# Minibinder design against small ribosomal subunit protein uS15

Target, small ribosomal subunit protein uS15: MSIDTQSIIENNKRSAHDTGSPEVQVALLTARIELLTKHFKIHKKDHHSRRGLLQMVNRRRSLLDYLNKKDNERYKLLIEKLGLRR

Starting minibinder: MEEKKYNLLQFWDLVMDFIDSFAAKVPKKKREDFKNKAFDILWDAIEEASKKPTVTESEADEAFDKNKDKVEAI

The predicted pose of the binder on its target:
């Protein structure tokens, strides 16, 4: 069970050279959060991974808040693409 | 009216929204410790909700209401 980082970057990059935009970072975090969520269904008492999950969710929220303030249309497109829109 | 359902990625955001609603009154230097403790208090409810691919609005509200007093007491 591994994350295909290069596929995620390719699918979310804004330009050929983009390796660190909010879109790429949020997409990578979302994949990691999803993987860790599956991990907890099996390993329910892994206390160390709890802090990791909390940290990743908070970082994703911070990046999305930043993107929303910087460029609301990019924000809307990203949350729709990733299934995060409520 | 159909009840709103959330996937687990959305549910994590609901959890943090709940915690953050209390964190605003916590001194800035203590907020990370507060959030860690709040997350631990909610963990059993989070684990229970994560057994299904979706969480209903009622399920989320119940989990938050059940733990509200403990989170307020931090």
């Amino acid at each position: 069970m591994s994350i295909d980082t290069q596929s995620i970057i390719e699918n979310n990059k804004r330009s050929a050279h983009d390796t660190g935009s909010p879109e790429v970072q949020v997409a990578l975090l979302t994949a990691r959060i999803e993987l860790l969520t599956k991990h907890f269904k099996i390993h329910k008492k892994d206390h160390h991974s709890r802090r990791g999950l909390l940290q990743m969710v908070n970082r994703r929220r911070s990046l999305l808040d930043y993107l929303n303030k910087k460029d609301n249309e990019r924000y809307k497109l990203l949350i729709e693409k990733l299934g995060l829109r409520r | 009216m159909e009840e709103k359902k959330y996937n687990l990625l959305q549910f994590w955001d609901l959890v943090m929204d709940f915690i953050d609603s209390f964190a605003a009154k916590v001194p800035k230097k203590k907020r990370e410790d507060f959030k860690n403790k709040a997350f631990d208090i909610l963990w059993d409810a989070i684990e229970e909700a994560s057994k299904k691919p979706t969480v209903t609005e009622s399920e989320a509200d119940e989990a938050f209401d059940k733990n509200k007093d403990k989170v307020e007491a931090i």

All structures and outcomes below were computed; the changes in binding are predictions, and none was measured.

## 1. Met16Tyr/Asp40Trp/Trp43Leu

The first trial changed three binder residues of the starting design. Met16, on helix 1, packed against the target's Leu54 and Arg61. On helix 2, Asp40 formed salt bridges with the target's Arg50 and Arg51, and Trp43 lay against its Phe40, Arg50 and Leu53.

The three substitutions together were predicted to destabilize the complex strongly, so the starting design remained the running best. The model did not settle on a reliable placement for the variant, leaving no new contacts to interpret. One plausible contributor was the loss of Asp40's negative charge opposite two arginines, but the trial could not separate the three changes.

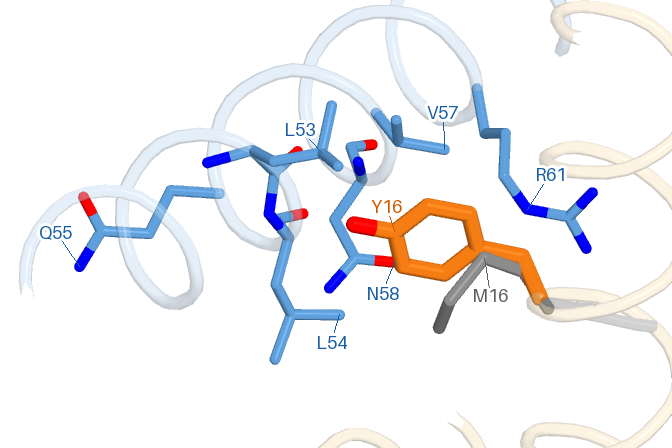
The Met16Tyr substitution, with the old side chain in gray, the new one in orange and target residues including Leu54, Val57 and Arg61 in blue. These views use one predicted model apiece and draw its polar contacts as dashes; the text follows the consensus of the predictions, so the two can differ.

## 2. Leu14Ile/Phe39Tyr

Leu14, on helix 1 of the binder, packed on the target's Arg86. Phe39, on helix 2, sat against the target's Leu53 and Leu54. This trial replaced both in the starting design, each with a residue of similar size.

The modelled interaction got weaker, and neither change was kept. Ile14 still packed on Arg86. Tyr39 hydrogen-bonded to the backbone of the target's Arg50 and packed on Arg50 and Leu54, but no longer on Leu53. Elsewhere, the binder's Tyr6, Trp12 and Asn36 each lost a packing contact. Tyrosine's added polar group may have suited this leucine-lined spot less well than a plain aromatic ring, though the pair was not tested apart.

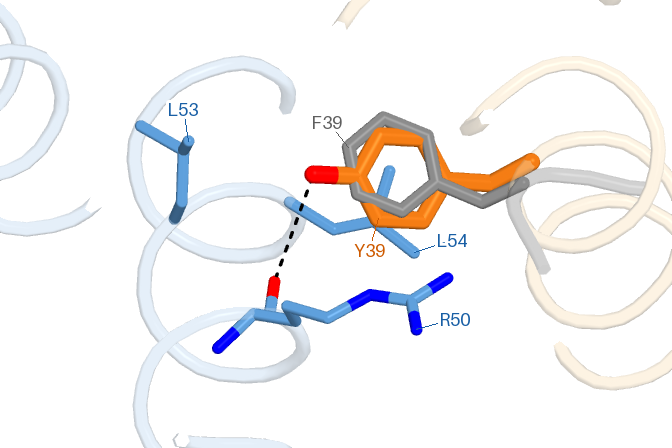
The Phe39Tyr substitution beside the target's Arg50, Leu53 and Leu54.

## 3. Met16Ala/Trp43Ala

Two large nonpolar side chains of the binder were cut back to alanine here: Met16, which packed on the target's Leu54 and Arg61, and Trp43, which packed on Phe40, Arg50 and Leu53.

A large destabilization of the complex was predicted, and the running best was unchanged. Once again the model gave no dependable pose, so the effect could not be traced to particular contacts. Losing so much nonpolar surface at once is a likely reason, with the share of each residue unknown.

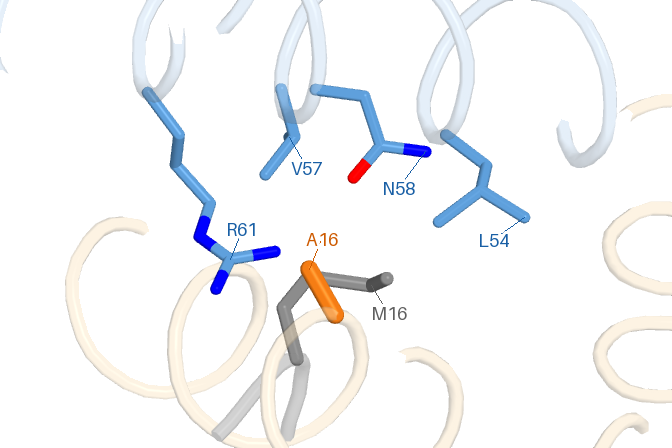
The Met16Ala substitution near the target's Leu54, Val57, Asn58 and Arg61.

## 4. Asp20Trp

This trial made a single substitution. Asp20, on helix 1 of the binder, formed a salt bridge with the target's Arg61, and tryptophan replaced it with a large aromatic side chain.

The substitution was predicted to destabilize the complex, and Asp20 stayed. Trp20 made only slight contact with Arg61. Nearby, the binder's Asp13 lost both its salt bridge and its backbone hydrogen bond to that same arginine, while Lys4 and Met16 gained packing on Arg86 and Val57. The bulk of the new ring probably disturbed the polar contacts around Arg61.

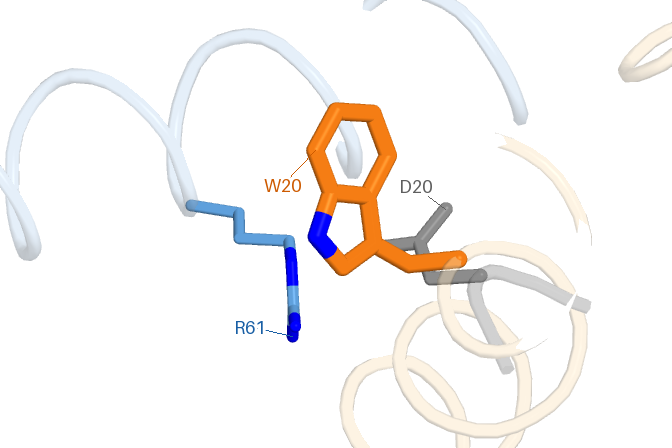
The Asp20Trp substitution beside the target's Arg61.

## 5. Asn36Leu/Trp43Tyr

Both changes lay on helix 2 of the binder. Asn36 packed on the target's Arg51, and Trp43 covered Phe40, Arg50 and Leu53.

With leucine and tyrosine in their places, the modelled interaction became weaker, and the starting design was still the running best. Leu36 packed on Arg51 and also on Leu54. Tyr43 hydrogen-bonded to the backbone of the target's Thr37 and Lys41 but packed only on Phe40. The smaller ring may have covered less of the target than tryptophan did. However, the whole binder shifted in this pose, so the result could not be assigned to either residue.

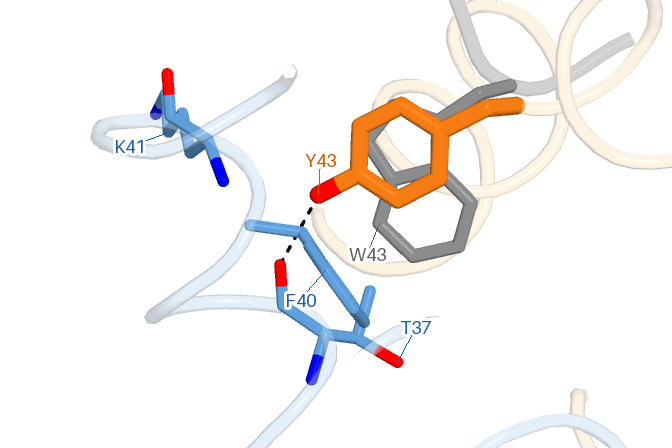
The Trp43Tyr substitution with the target's Thr37, Phe40 and Lys41.

## 6. Met16Ile/Asn36Arg

Met16 packed on the target's Leu54 and Arg61, and Asn36 on its Arg51. The trial put a branched nonpolar residue at the first position and a positive charge at the second.

The pair was predicted to destabilize the complex, and neither substitution was carried forward. Ile16 kept its packing on Arg61 and touched Val57 in place of Leu54. Arg36 packed on Arg51 despite carrying the same charge, and that repulsion is a likely part of the loss. Three binder residues, Tyr6, Gln10 and Leu14, also lost their packing on the target's Arg86.

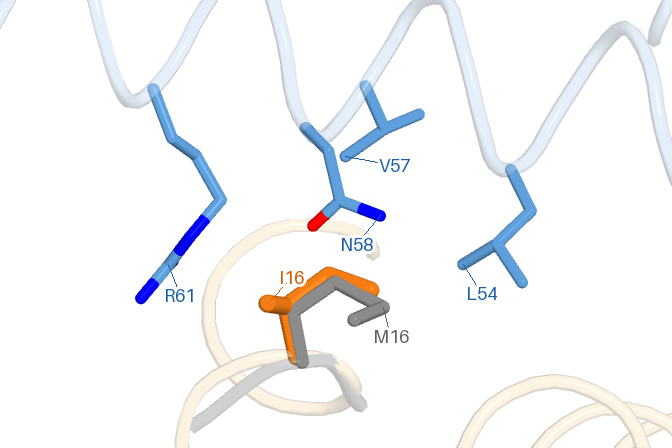
The Met16Ile substitution near the target's Leu54, Val57, Asn58 and Arg61.

## 7. Asp13Glu/Ser50Ala

Asp13, on helix 1 of the binder, formed salt bridges with the target's Arg60 and Arg61, along with a backbone hydrogen bond to Arg61. Ser50, on helix 2, made only slight contact with Lys41. The trial lengthened the acidic side chain and removed the serine's hydroxyl.

The modelled interaction got stronger, and the design carrying both substitutions became the running best. Glu13 kept both salt bridges and packed on Arg61, though the backbone hydrogen bond was gone. Ala50 packed on the target's Thr37 and Lys38. Leu9 lost several contacts, so the gain was not uniform. A small nonpolar residue may have let helix 2 sit closer at position 50, but the two changes were not tested separately.

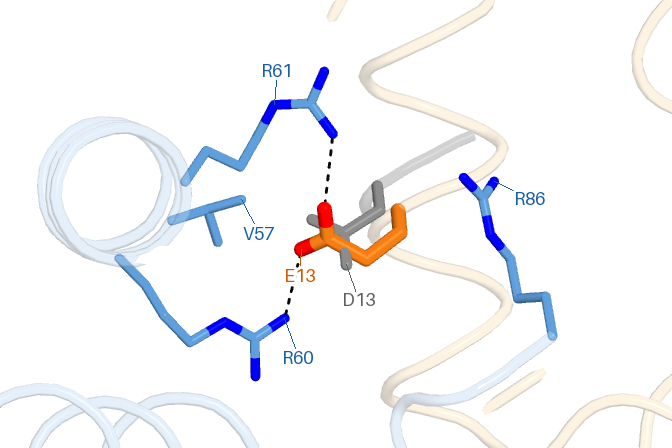
The Asp13Glu substitution with the target's Val57, Arg60, Arg61 and Arg86.

## 8. Ile46His

Ile46, on helix 2 of the binder, made no more than marginal contact with the target's Thr37. Histidine replaced it in the running best, as the only change.

The complex was predicted to be strongly destabilized, and Ile46 was retained. His46 touched Thr37 as lightly as isoleucine had. Leu8 lost its packing on Thr37 and Lys38, and Leu9 its packing on Thr30, while Lys4, Phe39 and Trp43 each gained a contact. These mixed changes do not explain so large a loss.

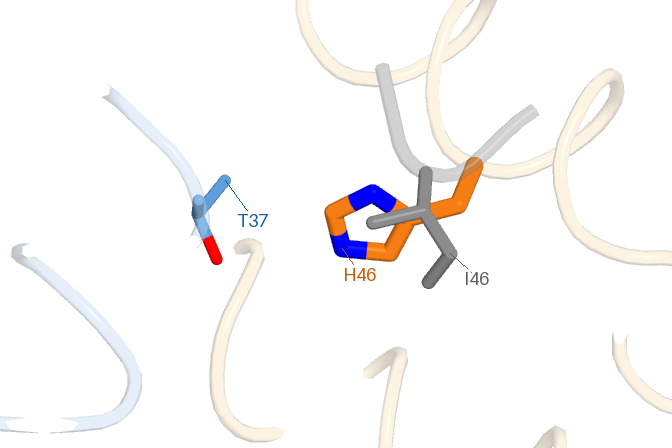
The Ile46His substitution beside the target's Thr37.

## 9. Leu9His

Leu9 sat on helix 1 of the binder and, in the running best, packed on the target's Thr30. The trial exchanged this nonpolar side chain for a polar aromatic one, with no other change.

The substitution was predicted to stabilize the complex, and His9 entered the running best. It packed on Thr30, Ile33, Glu34, Arg60 and Leu84, and it hydrogen-bonded to Glu34 and Arg60. The likely reason is that histidine could pack on nonpolar neighbors and also satisfy polar ones, which leucine could not. Some packing by Tyr6 and Gln10 was lost.

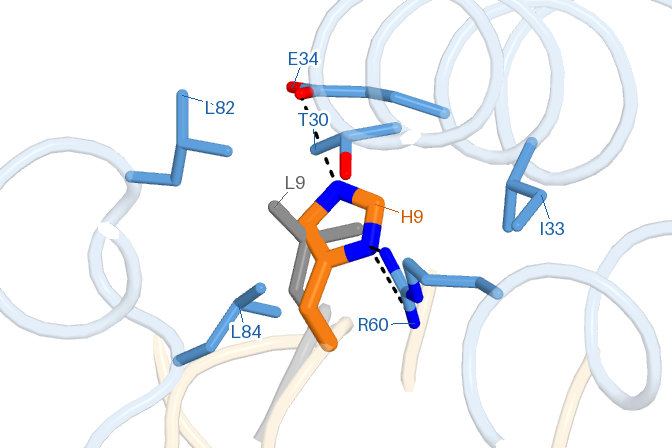
The Leu9His substitution among target residues including Thr30, Ile33, Glu34, Arg60 and Leu84.

## 10. Lys4Ala/Asp40Ala/Ala50Val

Three binder residues changed together. Lys4, in the loop before helix 1, barely met the target's Arg86. Asp40 held salt bridges with Arg50 and Arg51, and Ala50 packed on Thr37 and Lys38.

The modelled interaction became much weaker, and the running best kept all three original residues. Ala4 had no lasting contact with the target, Ala40 only grazed Arg50, and Val50 touched Thr37 and Lys41 lightly. Removing the negative charge that faced two arginines is a reasonable suspect, but this trial did not isolate it.

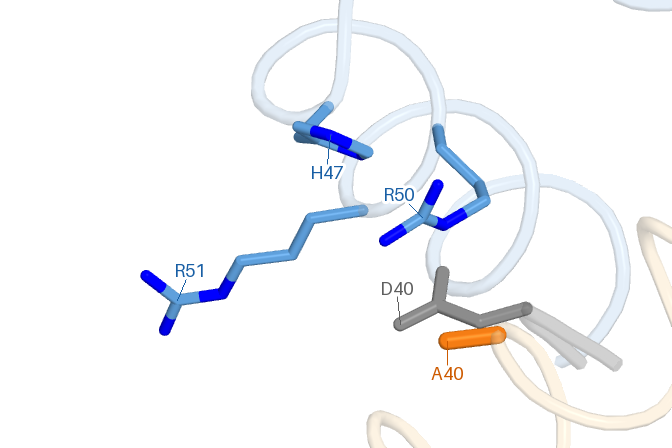
The Asp40Ala substitution with the target's His47, Arg50 and Arg51.

## 11. Ala50Leu

Position 50 was changed alone in this trial. Ala50, on helix 2 of the binder, packed on the target's Thr37 and Lys38, and leucine put a larger nonpolar side chain there.

A weaker interaction was predicted, and alanine was kept. Leu50 still packed on Thr37 but not on Lys38. The binder's Leu8 also lost Lys38 and picked up Glu34, while Gln10 gained packing on Leu84 and Arg86. The extra bulk probably fitted poorly against this part of the target.

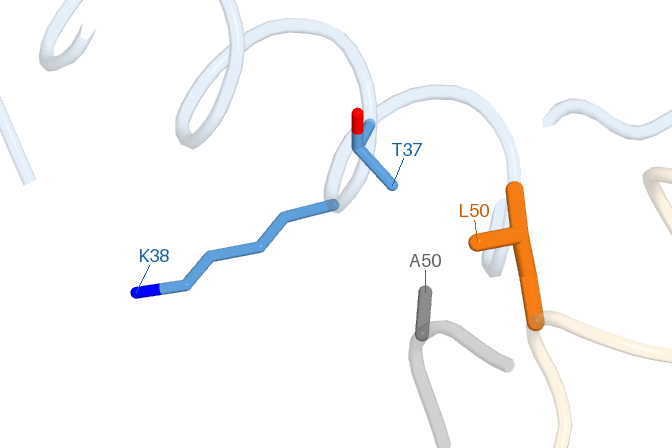
The Ala50Leu substitution beside the target's Thr37 and Lys38.

## 12. Glu13Lys/Lys35Arg/Ala50Val

Glu13 formed salt bridges with the target's Arg60 and Arg61 and packed on Arg61 and Arg86. Lys35, on helix 2 of the binder, lightly touched Leu54, and Ala50 packed on Thr37 and Lys38. The trial reversed the charge at position 13 and made two milder changes on helix 2.

The three substitutions were predicted to destabilize the complex by a large margin, and none was adopted. Lys13 packed on Arg86 with a like charge close by, and both salt bridges were gone. Arg35 made only light contacts with Leu54 and Asn58, and Val50 packed on Thr37 alone. Placing a positive charge among arginines is the likeliest cause, although the trial did not prove it.

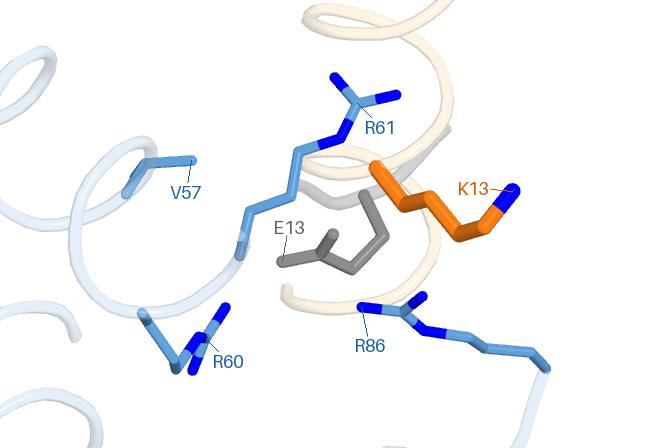
The Glu13Lys substitution with the target's Val57, Arg60, Arg61 and Arg86.

## 13. Lys4Arg/Trp12Leu/Glu13Asn

Lys4 made slight contact with the target's Arg86. Trp12, on helix 1 of the binder, packed on Ile33, Leu53 and Val57 and hydrogen-bonded to Thr37. Glu13 formed salt bridges with Arg60 and Arg61. The trial altered all three.

The modelled interaction got stronger, and the triple variant became the running best. Arg4 hydrogen-bonded to the backbone of the target's Arg86. Leu12 still packed on Leu53 and Val57, without the contacts to Ile33 and Thr37. Asn13 hydrogen-bonded to Arg61 through both its side chain and its backbone. Asparagine probably remained compatible with the arginines because it is polar and carries no positive charge. Which substitution brought the gain is unknown.

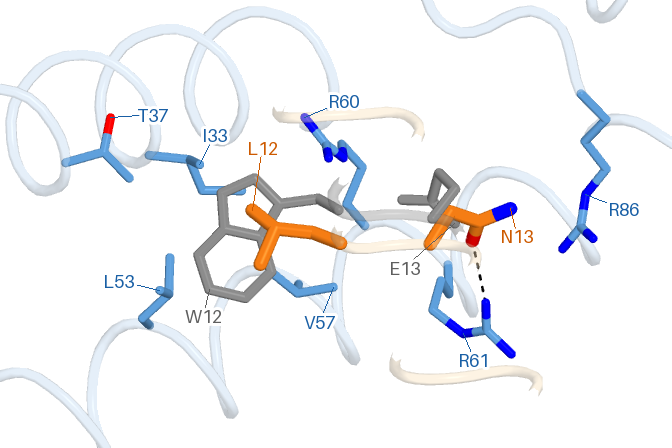
The Trp12Leu and Glu13Asn substitutions among target residues including Leu53, Val57, Arg60 and Arg61.

## 14. His9Leu/Asn36Ser/Ala50Gly

This trial returned position 9 to leucine and shrank two residues on helix 2. His9 packed on the target's Thr30, Ile33, Glu34, Arg60 and Leu84, with hydrogen bonds to Glu34 and Arg60. Asn36 packed on Arg51, and Ala50 made light contact with Thr37.

A strong destabilization was predicted, leaving the running best as it was. Leu9 packed on Ile33, Glu34 and Leu84 but made neither hydrogen bond. Ser36 and Gly50 had only faint contacts. The missing polar contacts at position 9 are a likely contributor, in keeping with the earlier single substitution there, but the other two changes may also have mattered.

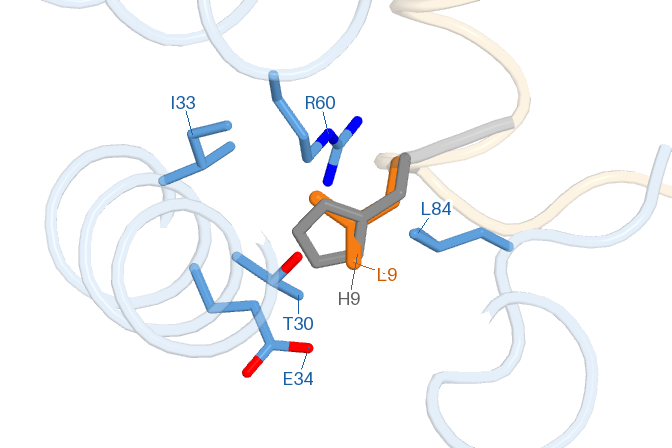
The His9Leu substitution with the target's Thr30, Ile33, Glu34, Arg60 and Leu84.

## 15. Arg4Lys/Phe39Leu

Arg4 hydrogen-bonded to the backbone of the target's Arg86, and Phe39 packed on Leu53 and Leu54. Lysine and leucine took their places.

The pair was predicted to weaken the interaction, and both original residues stayed. Lys4 kept the hydrogen bond to the backbone of Arg86. Leu39 packed on Arg50 instead of the two leucines, and Asn13 lost its side-chain hydrogen bond to Arg61. The loss of the aromatic ring at position 39 may have cost useful nonpolar contact, though the trial did not test it alone.

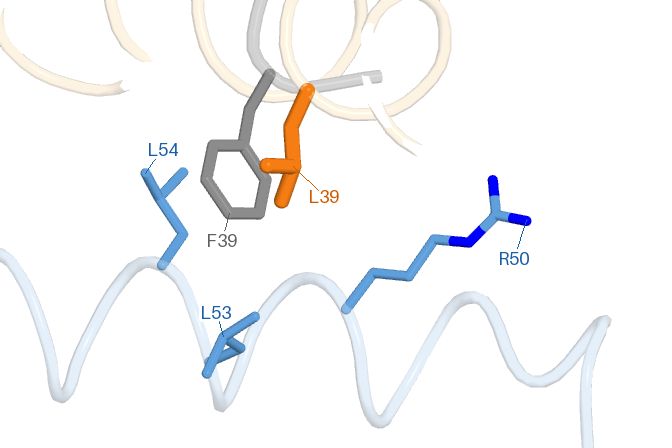
The Phe39Leu substitution beside the target's Arg50, Leu53 and Leu54.

## 16. Gln10Trp/Asp20Tyr

Both residues lay on helix 1 of the binder. Gln10 hydrogen-bonded to the backbone of the target's Arg85, and Asp20 formed a salt bridge with Arg61. Each was replaced by a large aromatic residue.

The modelled interaction became far weaker, and the running best did not change. Trp10 only brushed Leu84 and Arg86, without the hydrogen bond to Arg85. Tyr20 hydrogen-bonded to the target's Asn58 in place of the salt bridge. Leu12 also lost Leu53, and Asn13 lost its side-chain hydrogen bond to Arg61. Two bulky rings may have been hard to fit, but their effects could not be separated.

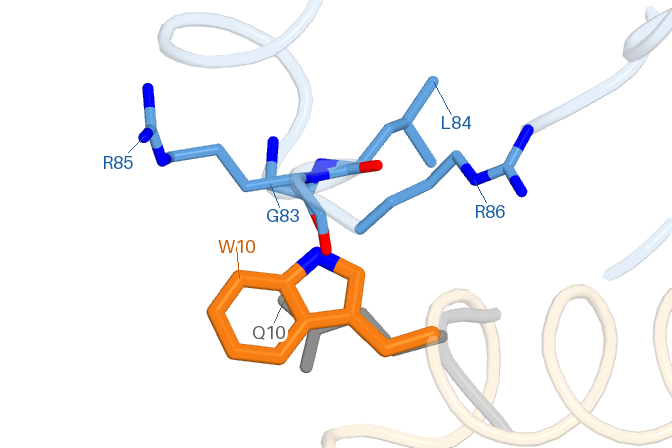
The Gln10Trp substitution with the target's Gly83, Leu84, Arg85 and Arg86.

## 17. His9Glu/Asn36Phe/Trp43Gln

His9 packed on five target residues and hydrogen-bonded to two of them, Glu34 and Arg60. On helix 2 of the binder, Asn36 packed on Arg51, and Trp43 on Phe40, Arg50 and Leu53. The trial placed an acid, an aromatic ring and a polar amide at these positions.

The combination was predicted to destabilize the complex severely, and the running best kept its residues. The model found no trustworthy pose, so no new contacts could be read. Glutamate at position 9 would have brought a negative charge near the target's Glu34, one possible source of trouble among three.

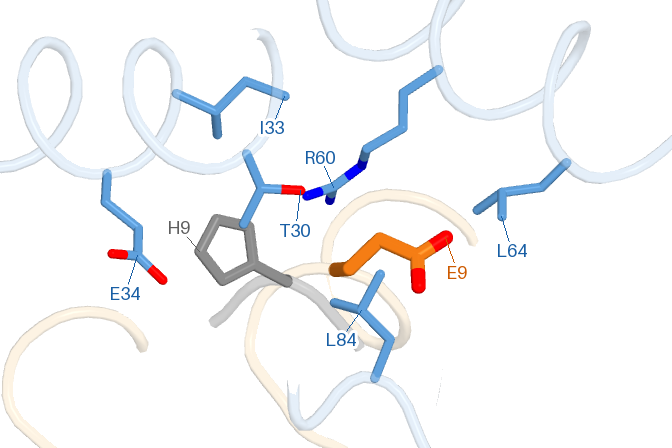
The His9Glu substitution among target residues including Thr30, Ile33, Glu34, Arg60 and Leu84.

## 18. Asp20Asn

Asp20 formed a salt bridge with the target's Arg61. Asparagine, close to it in size but uncharged, was the only substitution.

Predicted binding was essentially unchanged, and Asp20 was retained. Asn20 touched Arg61 only lightly. The salt bridge therefore seems to have counted for little in the prediction, perhaps because Asn13 and Asp17 of the binder also engaged Arg61.

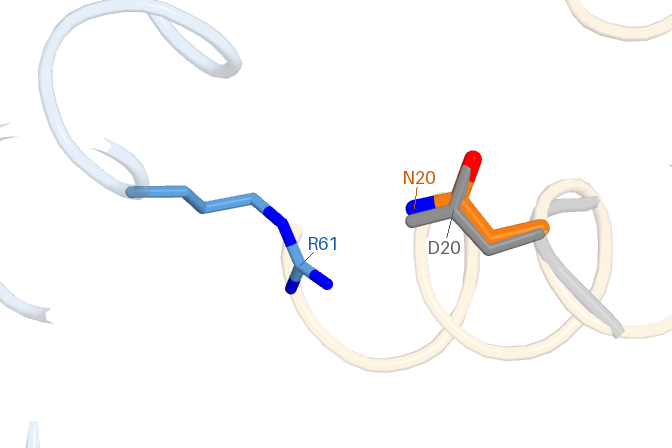
The Asp20Asn substitution beside the target's Arg61.

## The overall best design

The overall best was the design from trial 13, which differed from the starting one by Lys4Arg, Leu9His, Trp12Leu, Asp13Asn and Ser50Ala. Its interaction was predicted to be much stronger than that of the starting design, and its modelled interface was confident.

Final minibinder: MEERKYNLHQFLNLVMDFIDSFAAKVPKKKREDFKNKAFDILWDAIEEAAKKPTVTESEADEAFDKNKDKVEAI

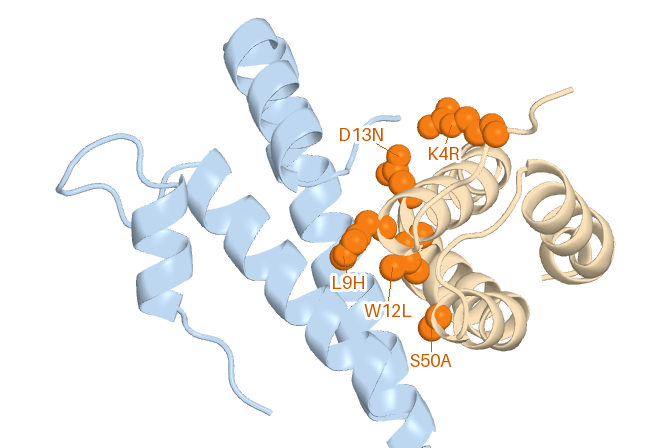
The whole final complex, with the target in pale blue, the binder in pale orange and the side chains that differ from the start as orange spheres.

## What this target wants from a binder

The predictions favored a binder whose two helices mix nonpolar packing with polar contacts to an arginine-rich surface. The clearest lesson came from position 9 on helix 1. Histidine there met the target's Thr30, Ile33, Glu34, Arg60 and Leu84, and it improved on leucine when tested alone. Glutamate failed only in a combination, so its own effect stayed open.

Near the target's Arg60 and Arg61, position 13 tolerated aspartate, glutamate and asparagine. Lysine appeared in a much weaker combination, and a positive charge there is best avoided. At position 20, a small polar residue was favored: asparagine matched aspartate, whereas tryptophan alone was harmful. On helix 2, Asp40 faced Arg50 and Arg51, and both combinations that removed its charge did much worse.

For nonpolar contact, the predictions favored keeping Met16, Phe39 and Trp43, which covered Leu53, Leu54 and Phe40 between them. Every replacement tried at these positions belonged to a losing combination, so their separate worth is not settled. Leucine was acceptable at position 12, as part of a winning trio. Alanine suited position 50, where leucine alone was worse, and valine and glycine appeared only in losing combinations.

Toward the target's chain end, Asn7, Gln10 and Arg4 hydrogen-bonded to the backbone of Gly83, Arg85 and Arg86. Lysine could make the same contact as Arg4. Asn7 was never varied, nor were Leu8, which packed on Thr37, and Asp17, which formed salt bridges with Arg61 and Arg86; keeping them is simply the cautious choice. Asn36 packed on Arg51, and no replacement there was part of an improved design.

Finally, Ile46 deserves care. It hardly touched the target, yet histidine there was strongly unfavorable in the prediction, a reminder that a residue with few contacts may still matter.